Mutating a helical minibinder against a lipocalin-like protein

The target is a lipocalin-like domain-containing protein from the Chryseobacterium group. Its site consists of strands and adjoining loops, where acidic and basic side chains lie among glycines and small polar residues.

Target sequence: MKFSLLFFFNFLLIFTSCTDPNKDEDLKKRELTLINKEQEFAAKQKDYEELKMMRDSLQSLSDTTLVAKVPEKILGRWNGKMICTESNCSDYVIGDLRNDIWEFKTDSVKITNKSGGERWYSLQVIGSELRINSDIEPLNNNKTEIILQLPTENSDRMKGNREIVRENCTSKFSVDLEKIKK

Starting minibinder, 71 residues: SLSSAEMEALIAILQFMVERLKRLKEENAGNPELARMIEMLIRILSQMIHDLGERLFDSQYGARQRRRRRQ

Predicted starting complex, target first:
Amino acid sequence: MKFSLLFFFNFLLIFTSCTDPNKDEDLKKRELTLINKEQEFAAKQKDYEELKMMRDSLQSLSDTTLVAKVPEKILGRWNGKMICTESNCSDYVIGDLRNDIWEFKTDSVKITNKSGGERWYSLQVIGSELRINSDIEPLNNNKTEIILQLPTENSDRMKGNREIVRENCTSKFSVDLEKIKK
Amino acid sequence: SLSSAEMEALIAILQFMVERLKRLKEENAGNPELARMIEMLIRILSQMIHDLGERLFDSQYGARQRRRRRQ
């Protein structure tokens, strides 16, 4: 029985419930409280303006750092080779070679292996590096981190490293991508 | 713990489930909220297929290498 799939469908049914908002009297009381506090803030207006500027600055910084902007030249499909370079996991042997298809999108990358399975990863651009992390959490005890160097101007290749962390072991791979030409 | 044959059978079952969900998504294209939830389920199952495929390859590769190194 695949009960985890049924749990997903049950969660969907719960999510369609609607509830009315709270009574208007609580809203009116909060408005009156704010009006009274305006008179208090007249003596502290300088401090309020400083806090407001700080809040706006932090909010602007948060918005900027959450947007992953992938260079247009890396978008699309790439042939990926991963070779195990270090492992204390019994499932990975140094020299193991994996060939996958990587498809880069604006905020994510999809990796498809030979079994036809797909994994989606979040994608961030930080300096000259692409940082790729697992983005599906509830059923995954493994942590995968991939760090690639952005290609140079006339290169269709990206190189980097992948690290897989399991409960009791860690494996590392070298990663070599070559863009698929159409 | 799972044998290669058991992993292959599980992968095949999951592949069939993904294909049925793709069809269900198409039948419900007019309901965007439901279609998004079906797509999420497809992604989860496709991720399971990916991970099982990686473990199947490791099991077969490791066993083959140990046999070739028998001294």
């Amino acid at each position: 029985m695949k009960f985890s799939l049924l749990f997903f469908f049950n969660f969907l049914l719960i999510f369609t419930s609607c509830t009315d908002p709270n009574k208007d009297e609580d809203l009116k009381k909060r408005e009156l409280t704010l009006i009274n506090k305006e008179q208090e803030f007249a003596a502290k207006q300088k401090d309020y303006e400083e806090l407001k500027m700080m809040r706006d600055s932090l909010q602007s910084l948060s918005d900027t750092t959450l947007v992953a902007k992938v260079p247009e030249k890396i978008l699309g499909r790439w042939n990926g080779k991963m070779i195990c370079t270090e492992s204390n996991c019994s499932d990975y042997v140094i020299g193991d070679l994996r060939n996958d298809i990587w498809e880069f999108k604006t905020d994510s990358v999809k990796i498809t292996n030979k079994s036809g399975g797909e994994r989606w990863y979040s994608l961030q651009v930080i300096g000259s590096e692409l940082r790729i992390n697992s983005d599906i959490e509830p059923l995954n005890n493994n942590k995968t981190e991939i760090i690639l160097q952005l290609p140079t101007e006339n290169s269709d290749r990206m190189k980097g490293n992948r690290e897989i962390v399991r409960e009791n072991c860690t494996s590392k791979f070298s990663v070599d991508l070559e863009k698929i030409k159409k | 713990s799972l044998s290669s044959a058991e992993m292959e059978a599980l992968i095949a079952i999951l592949q069939f489930m993904v294909e049925r969900l793709k069809r269900l998504k198409e039948e419900n294209a007019g309901n965007p909220e439901l279609a998004r939830m079906i797509e999420m389920l497809i992604r989860i199952l496709s991720q399971m297929i990916h991970d099982l495929g990686e473990r199947l390859f490791d099991s077969q590769y490791g066993a083959r290498q140990r046999r070739r190194r028998r001294q």

All structures and outcomes here are computed, and none has been confirmed by experiment. The starting binder meets the target mainly through helix 2, which lies along target residues Asn113 to Trp120 and reaches across to Arg98. Each variant is built on the running best, initially this starting design, and compared with it. Mutations always refer to the binder and lie in helix 2 unless stated otherwise.

1. The first variant carries p.Glu54Ala. Binder Glu54 forms a salt bridge with target Arg98 and a hydrogen bond with Asn113, although it sits near the like-charged Asp100. The mutation weakens predicted affinity, and the starting design remains the running best. The variant cannot be placed reliably on the target. Alanine's methyl group supports neither polar interaction, a loss that probably outweighs any relief from repulsion.

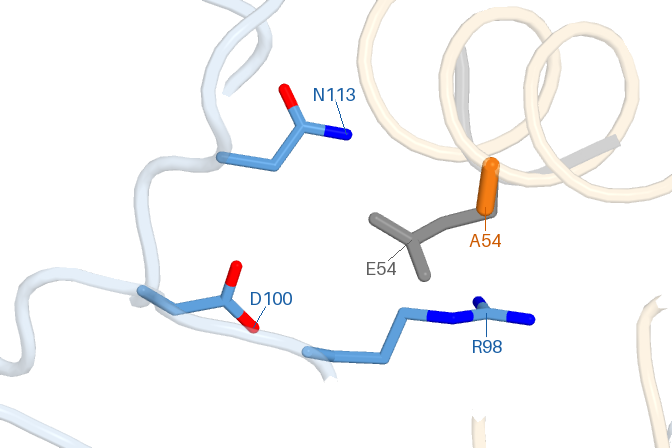
Mutation p.Glu54Ala laid onto the earlier pose, with the old side chain in gray, the new one in orange, and target Arg98, Asp100 and Asn113 in blue. Here and below, any dashes link polar atoms that lie close in one sampled model; some don't hold up in repeat predictions, and the text doesn't count them.

2. Next, p.His50Thr is paired with p.Asp58Glu. Binder His50 rests against target Asn113, Gly117, Glu118 and Arg119, and its backbone hydrogen-bonds to Asn113. Binder Asp58 touches target Asp91 and forms a salt bridge with Arg98, close to the negative Asp96. Should this pair be adopted, the target is expected to be held more weakly, so it is set aside. No dependable pose emerges. Threonine may cover too little of the surface under the histidine ring, but the longer acid could also contribute.

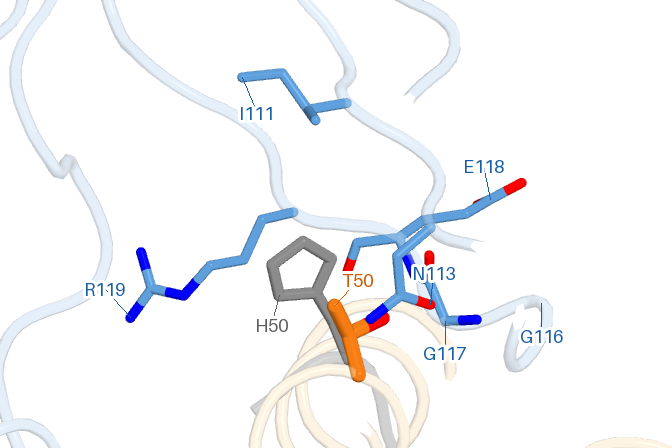
Mutation p.His50Thr laid onto the earlier pose, near target Asn113, Gly117, Glu118 and Arg119.

3. This variant combines p.Glu54Tyr with p.Asp58Glu, changing both binder acids that pair with target Arg98. The resulting sequence is predicted to bind more loosely, and the running best stays. Its placement is uncertain. Tyrosine, like alanine, removes the charge at position 54, which is a plausible cause, although the effect of Glu58 cannot be separated.

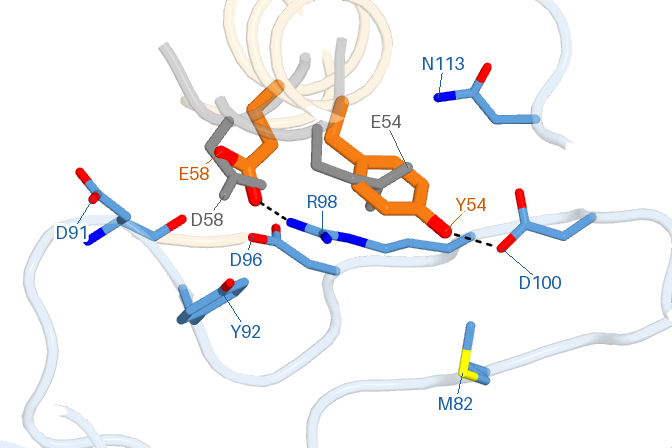
Mutations p.Glu54Tyr and p.Asp58Glu with target Asp91, Asp96, Arg98, Asp100 and Asn113.

4. Here the mutations are p.Gln47Asn and p.Phe57Leu. Binder Gln47 shares a backbone-to-backbone hydrogen bond with target Glu118 and leans on Arg119, while binder Phe57 lies against target Arg98. The pair leaves predicted affinity about as it is and is not carried forward. Both new residues keep these contacts in a shifted pose, and binder Ser46 trades a hydrogen bond to the target Glu118 backbone for packing against that residue. Both positions appear to tolerate a smaller side chain of similar character.

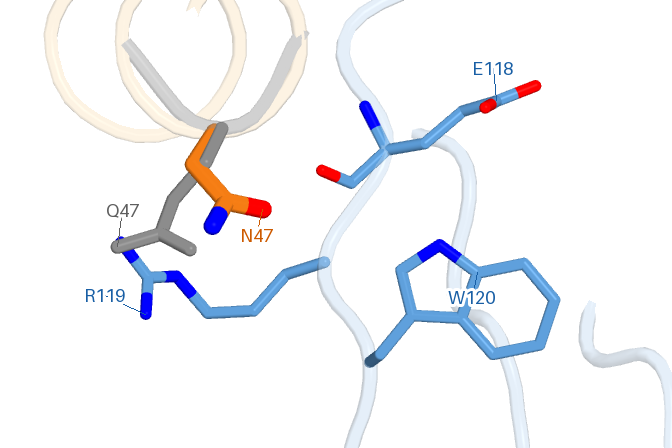
Mutation p.Gln47Asn with target Glu118, Arg119 and Trp120, the old binder laid onto the new pose.

5. The same positions, facing target Arg119 and Arg98 respectively, now receive p.Gln47Glu and p.Phe57Met. With these adopted, the target is expected to be held more tightly, and the variant becomes the running best. Glu47 keeps the glutamine's contacts and adds a salt bridge with target Arg119, while Met57 still rests on Arg98. The pose shifts, bringing binder Met48 and Asp51 against target Leu139, and Asp51 near the like-charged target Glu137. The new charge pair is a likely benefit, though methionine and the extra packing may share the credit.

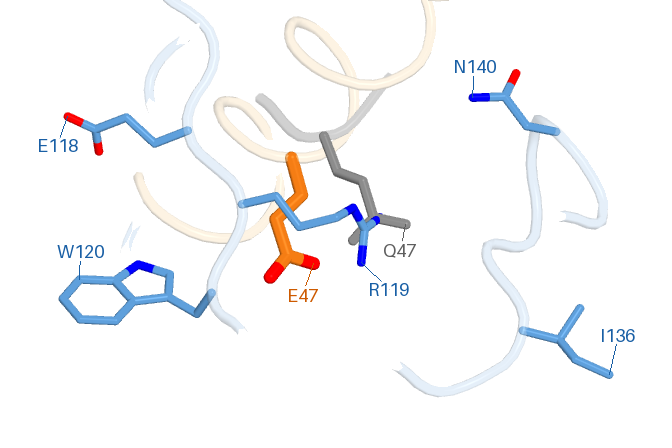
Mutation p.Gln47Glu with target Glu118, Arg119, Trp120 and Asn140.

6. This variant brings together p.Leu52Val, p.Glu54Ile and p.Arg55Ser. In the running best, binder Leu52 touches target Leu139, and binder Arg55 hydrogen-bonds to that loop residue's backbone and contacts Asn140. Glu54 still engages target Arg98 and Asn113. The sequence is predicted to bind far more loosely and is dropped. It yields no trustworthy pose, but losing the acid while shortening the side chains that reach the loop could undermine both patches at once.

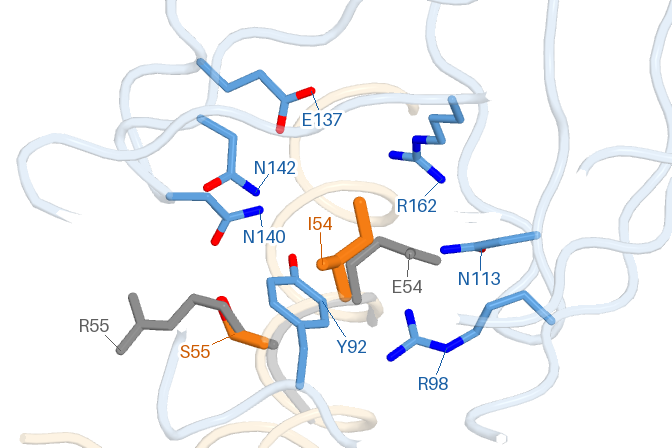
Mutations p.Glu54Ile and p.Arg55Ser laid onto the earlier pose, with target Arg98, Asn113, Glu137 and Asn140.

7. The neighboring mutations p.Ile49Tyr and p.His50Asn come next. Binder Ile49 sits against target Ser115 and Gly117, and His50 covers target Asn113 and Gly117 to Arg119. The pair greatly weakens predicted affinity, leaving the running best unchanged. The binder's position is unresolved. Glycine lets a helix approach a strand closely, so tyrosine may be too bulky there, while asparagine may not replace the ring's packing.

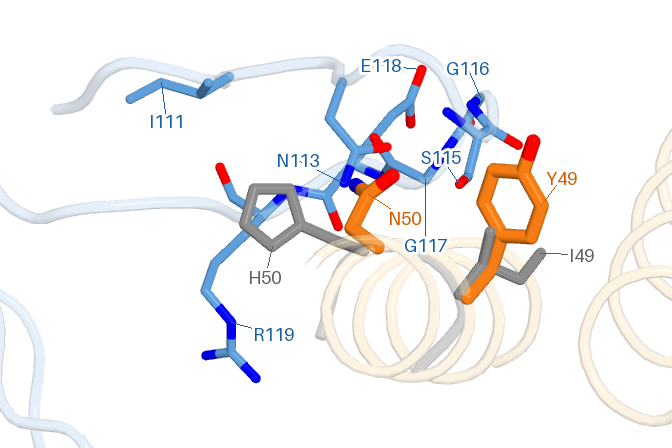
Mutations p.Ile49Tyr and p.His50Asn laid onto the earlier pose, with target Asn113, Ser115, Gly117 and Arg119.

8. Now p.Glu47Tyr accompanies p.His50Gly. Both original residues lie against target Arg119, and Glu47 also pairs with its charge. Should these mutations be adopted, the modelled hold on the target would be weaker, so neither is kept. There is no reliable complex to inspect. Likely costs include the lost salt bridge, the missing ring and glycine's low helix propensity.

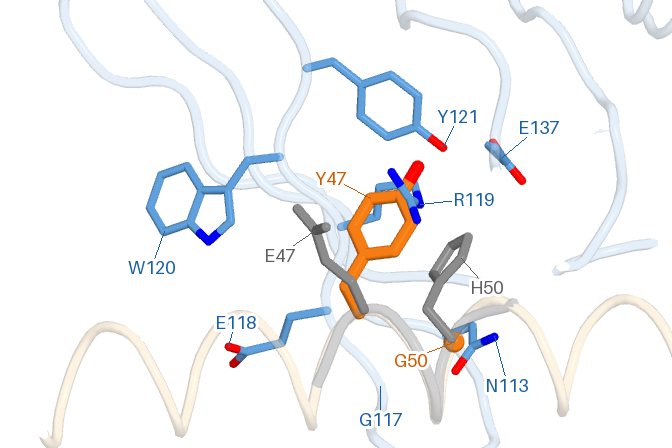
Mutations p.Glu47Tyr and p.His50Gly laid onto the earlier pose, with target Asn113, Gly117, Glu118 and Arg119.

9. This variant pairs p.Ser46Lys with p.His50Phe. Binder Ser46 touches target Glu118, with a hydrogen bond between their backbones, and His50 occupies the adjacent patch around target Gly117. The sequence is predicted to bind more tightly and becomes the running best. Lys46 adds a salt bridge with target Glu118, while Phe50 retains the histidine's contacts and also reaches target Ile111. Binder Glu47 and Leu52 stop packing against target Arg119 and Leu139 respectively, and binder Asp51 loses a backbone hydrogen bond to target Asn140. Together, a complementary charge and a more hydrophobic ring seem to outweigh those losses.

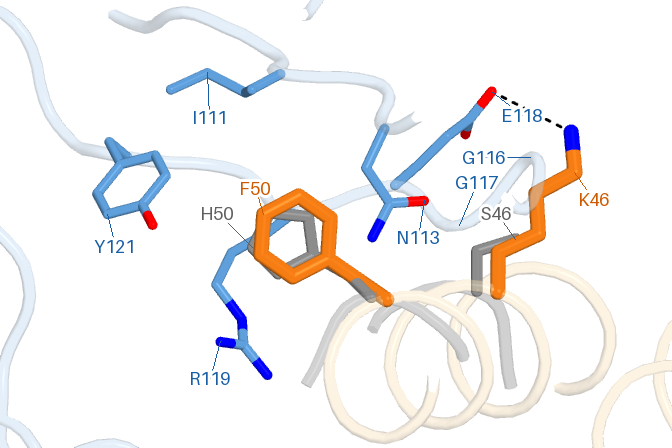
Mutations p.Ser46Lys and p.His50Phe with target Ile111, Asn113, Glu118 and Arg119.

10. Here p.Gly53Thr joins p.Glu54Arg. Binder Gly53 only grazes target Asn113 and Ser115, whereas Glu54 bonds with target Arg98 and Asn113. The pair sharply lowers predicted affinity and is discarded. In a shifted pose, Thr53 fits against Asn113 and Ser115, hydrogen-bonding to the latter. Arg54 packs against and hydrogen-bonds to target Tyr92 but lies near the positive Arg98, and binder Phe50 loses its backbone bond to Asn113. Replacing attraction with repulsion probably costs more than the new contacts return, though threonine may also displace the helix.

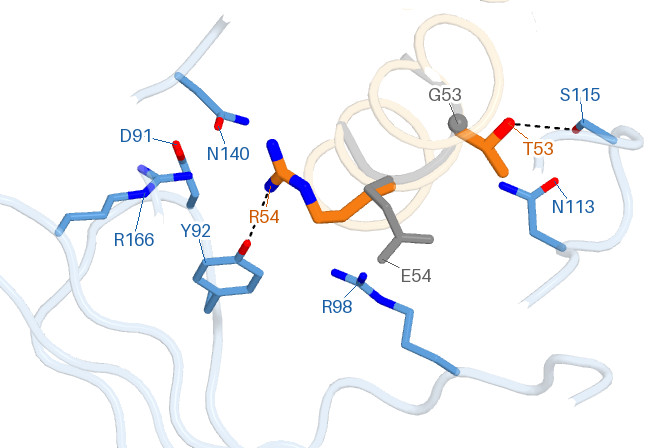
Mutations p.Gly53Thr and p.Glu54Arg with target Tyr92, Arg98, Asn113 and Ser115, the old binder laid onto the new pose.

11. The next pair is p.Arg55Lys and p.Tyr61Ser. Binder Arg55 hydrogen-bonds to the backbone of target Leu139. Binder Tyr61 lies across target Val93, Gly95 and Asp96, hydrogen-bonding to the backbones of the latter two. With these mutations, the target is expected to be held about equally tightly, and the running best stays. Lys55 makes no lasting contact, and Ser61 has only a hydrogen bond to Asp96. The contacts do not explain why these losses cost so little.

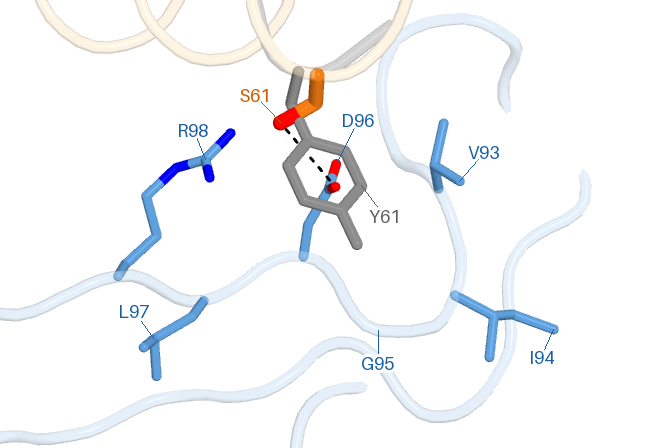
Mutation p.Tyr61Ser with target Val93, Ile94, Gly95 and Asp96.

12. This variant carries p.Phe50Ala and p.Arg55Glu. Binder Phe50 spans target Ile111, Asn113 and Gly117 to Arg119, while Arg55 reaches the target Leu139 backbone. The sequence is predicted to bind much more loosely and is not retained. No convincing pose is found. Since the previous variant tolerates losing the Arg55 contact, removal of the ring is the likelier cause, although the charge reversal may add to it.

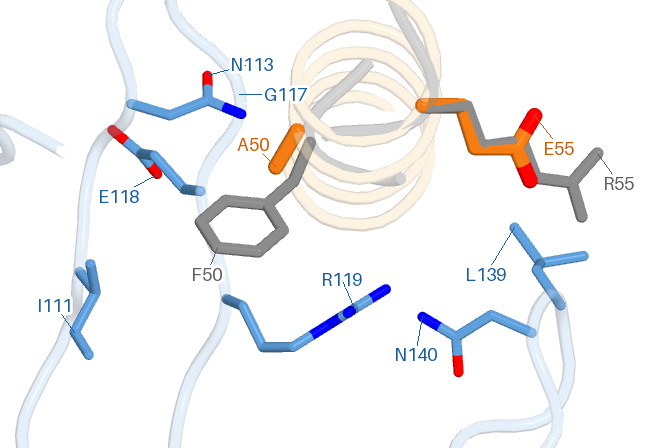
Mutations p.Phe50Ala and p.Arg55Glu laid onto the earlier pose, with target Ile111, Asn113, Arg119 and Leu139.

13. The single mutation p.Gly62Lys changes a residue that has no consistent contact with the target. It improves predicted affinity and enters the running best. Lys62 hydrogen-bonds to the backbone of target Ser90 and rests against Val93. The pose shifts, and binder Tyr61 gives up its bond to the target Asp96 backbone. Lysine appears to suit this loop because its hydrocarbon stem can pack while its amine reaches a backbone carbonyl. Replacing glycine may also steady the helix.

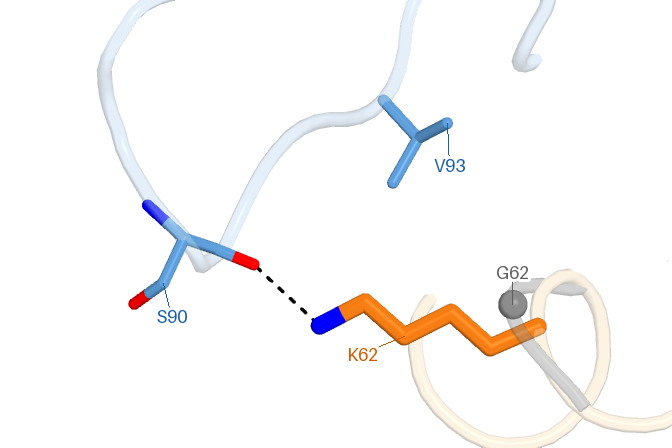
Mutation p.Gly62Lys with target Ser90 and Val93, the old binder laid onto the new pose.

14. This variant combines p.Leu10Ile, in helix 1, with p.Glu33Arg and p.Asp58Gly. Neither Leu10 nor Glu33 regularly touches the target. Binder Asp58 contacts target Asp91 and lies near Asp96, now without its earlier salt bridge to Arg98. With all three adopted, the target is expected to be held more tightly, making this the running best. Ile10 and Arg33 form no stable contacts, and Gly58 merely brushes target Asp96 and Arg98. Removing an unpaired acid from an acidic patch plausibly relieves repulsion, but indirect effects of the other mutations remain possible.

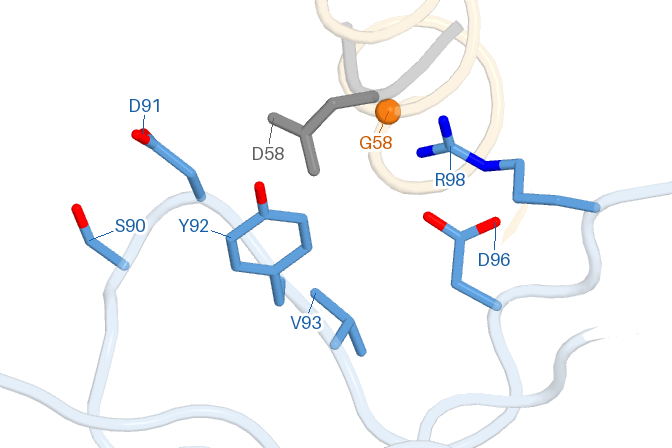
Mutation p.Asp58Gly with target Asp91, Val93, Asp96 and Arg98.

15. The mutations p.Glu47Gln, p.Phe50His and p.Gly58Asp restore starting residues. At this stage, Glu47 bonds to the target Glu118 backbone and leans on Arg119 without a salt bridge, Phe50 covers the patch that includes target Ile111, and Gly58 skims target Asp96 and Arg98. The sequence is predicted to bind far more loosely, so the running best stands. Gln47 keeps the same contacts, His50 loses Ile111, and Asp58 pairs with Arg98 but again sits near Asp96. The pose shifts, and binder Asp51 loses a hydrogen bond to target Asn140. Reduced hydrophobic packing and renewed repulsion are likely contributors, in unknown proportions.

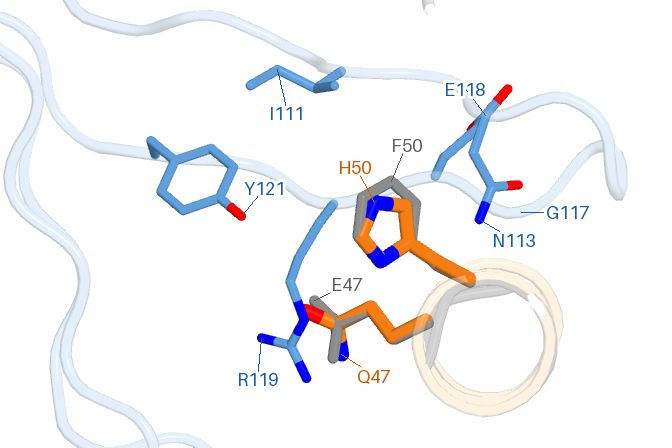
Mutations p.Glu47Gln and p.Phe50His with target Ile111, Asn113, Glu118 and Arg119, the old binder laid onto the new pose.

The overall best is variant 14, whose predicted binding is far better than that of the starting design and whose interface is modelled with confidence. It carries p.Leu10Ile, p.Glu33Arg, p.Ser46Lys, p.Gln47Glu, p.His50Phe, p.Phe57Met, p.Asp58Gly and p.Gly62Lys.

Final sequence: SLSSAEMEAIIAILQFMVERLKRLKEENAGNPRLARMIEMLIRILKEMIFDLGERLMGSQYKARQRRRRRQ

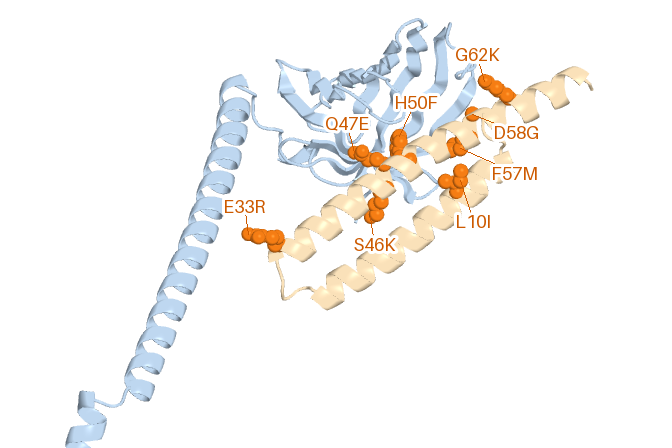
The whole final complex, with the target in pale blue, the binder in pale orange, and side chains that differ from the start as orange spheres.

For this target, the predictions favor a helix laid against the strands and anchored at binder positions 50 and 54. Position 50 fares best with a ring, especially phenylalanine, covering target Ile111, Asn113 and Gly117 to Arg119, although it is never mutated alone. Position 54 favors glutamate, facing target Arg98 and Asn113. That preference has support from a single mutation, as does lysine at position 62, which extends the interface to target Ser90 and Val93.

Around these anchors, the combined mutations suggest lysine at binder position 46 opposite target Glu118, glutamate at 47 beside target Arg119, a hydrophobic residue at 57 against target Arg98, and glycine rather than an acid at 58. Positions 55 and 61 appear more forgiving. The predictions argue against small side chains at 50, against removing or reversing the charge at 54 and, less certainly, against extra bulk at 49 or 53, where the helix passes target Ser115.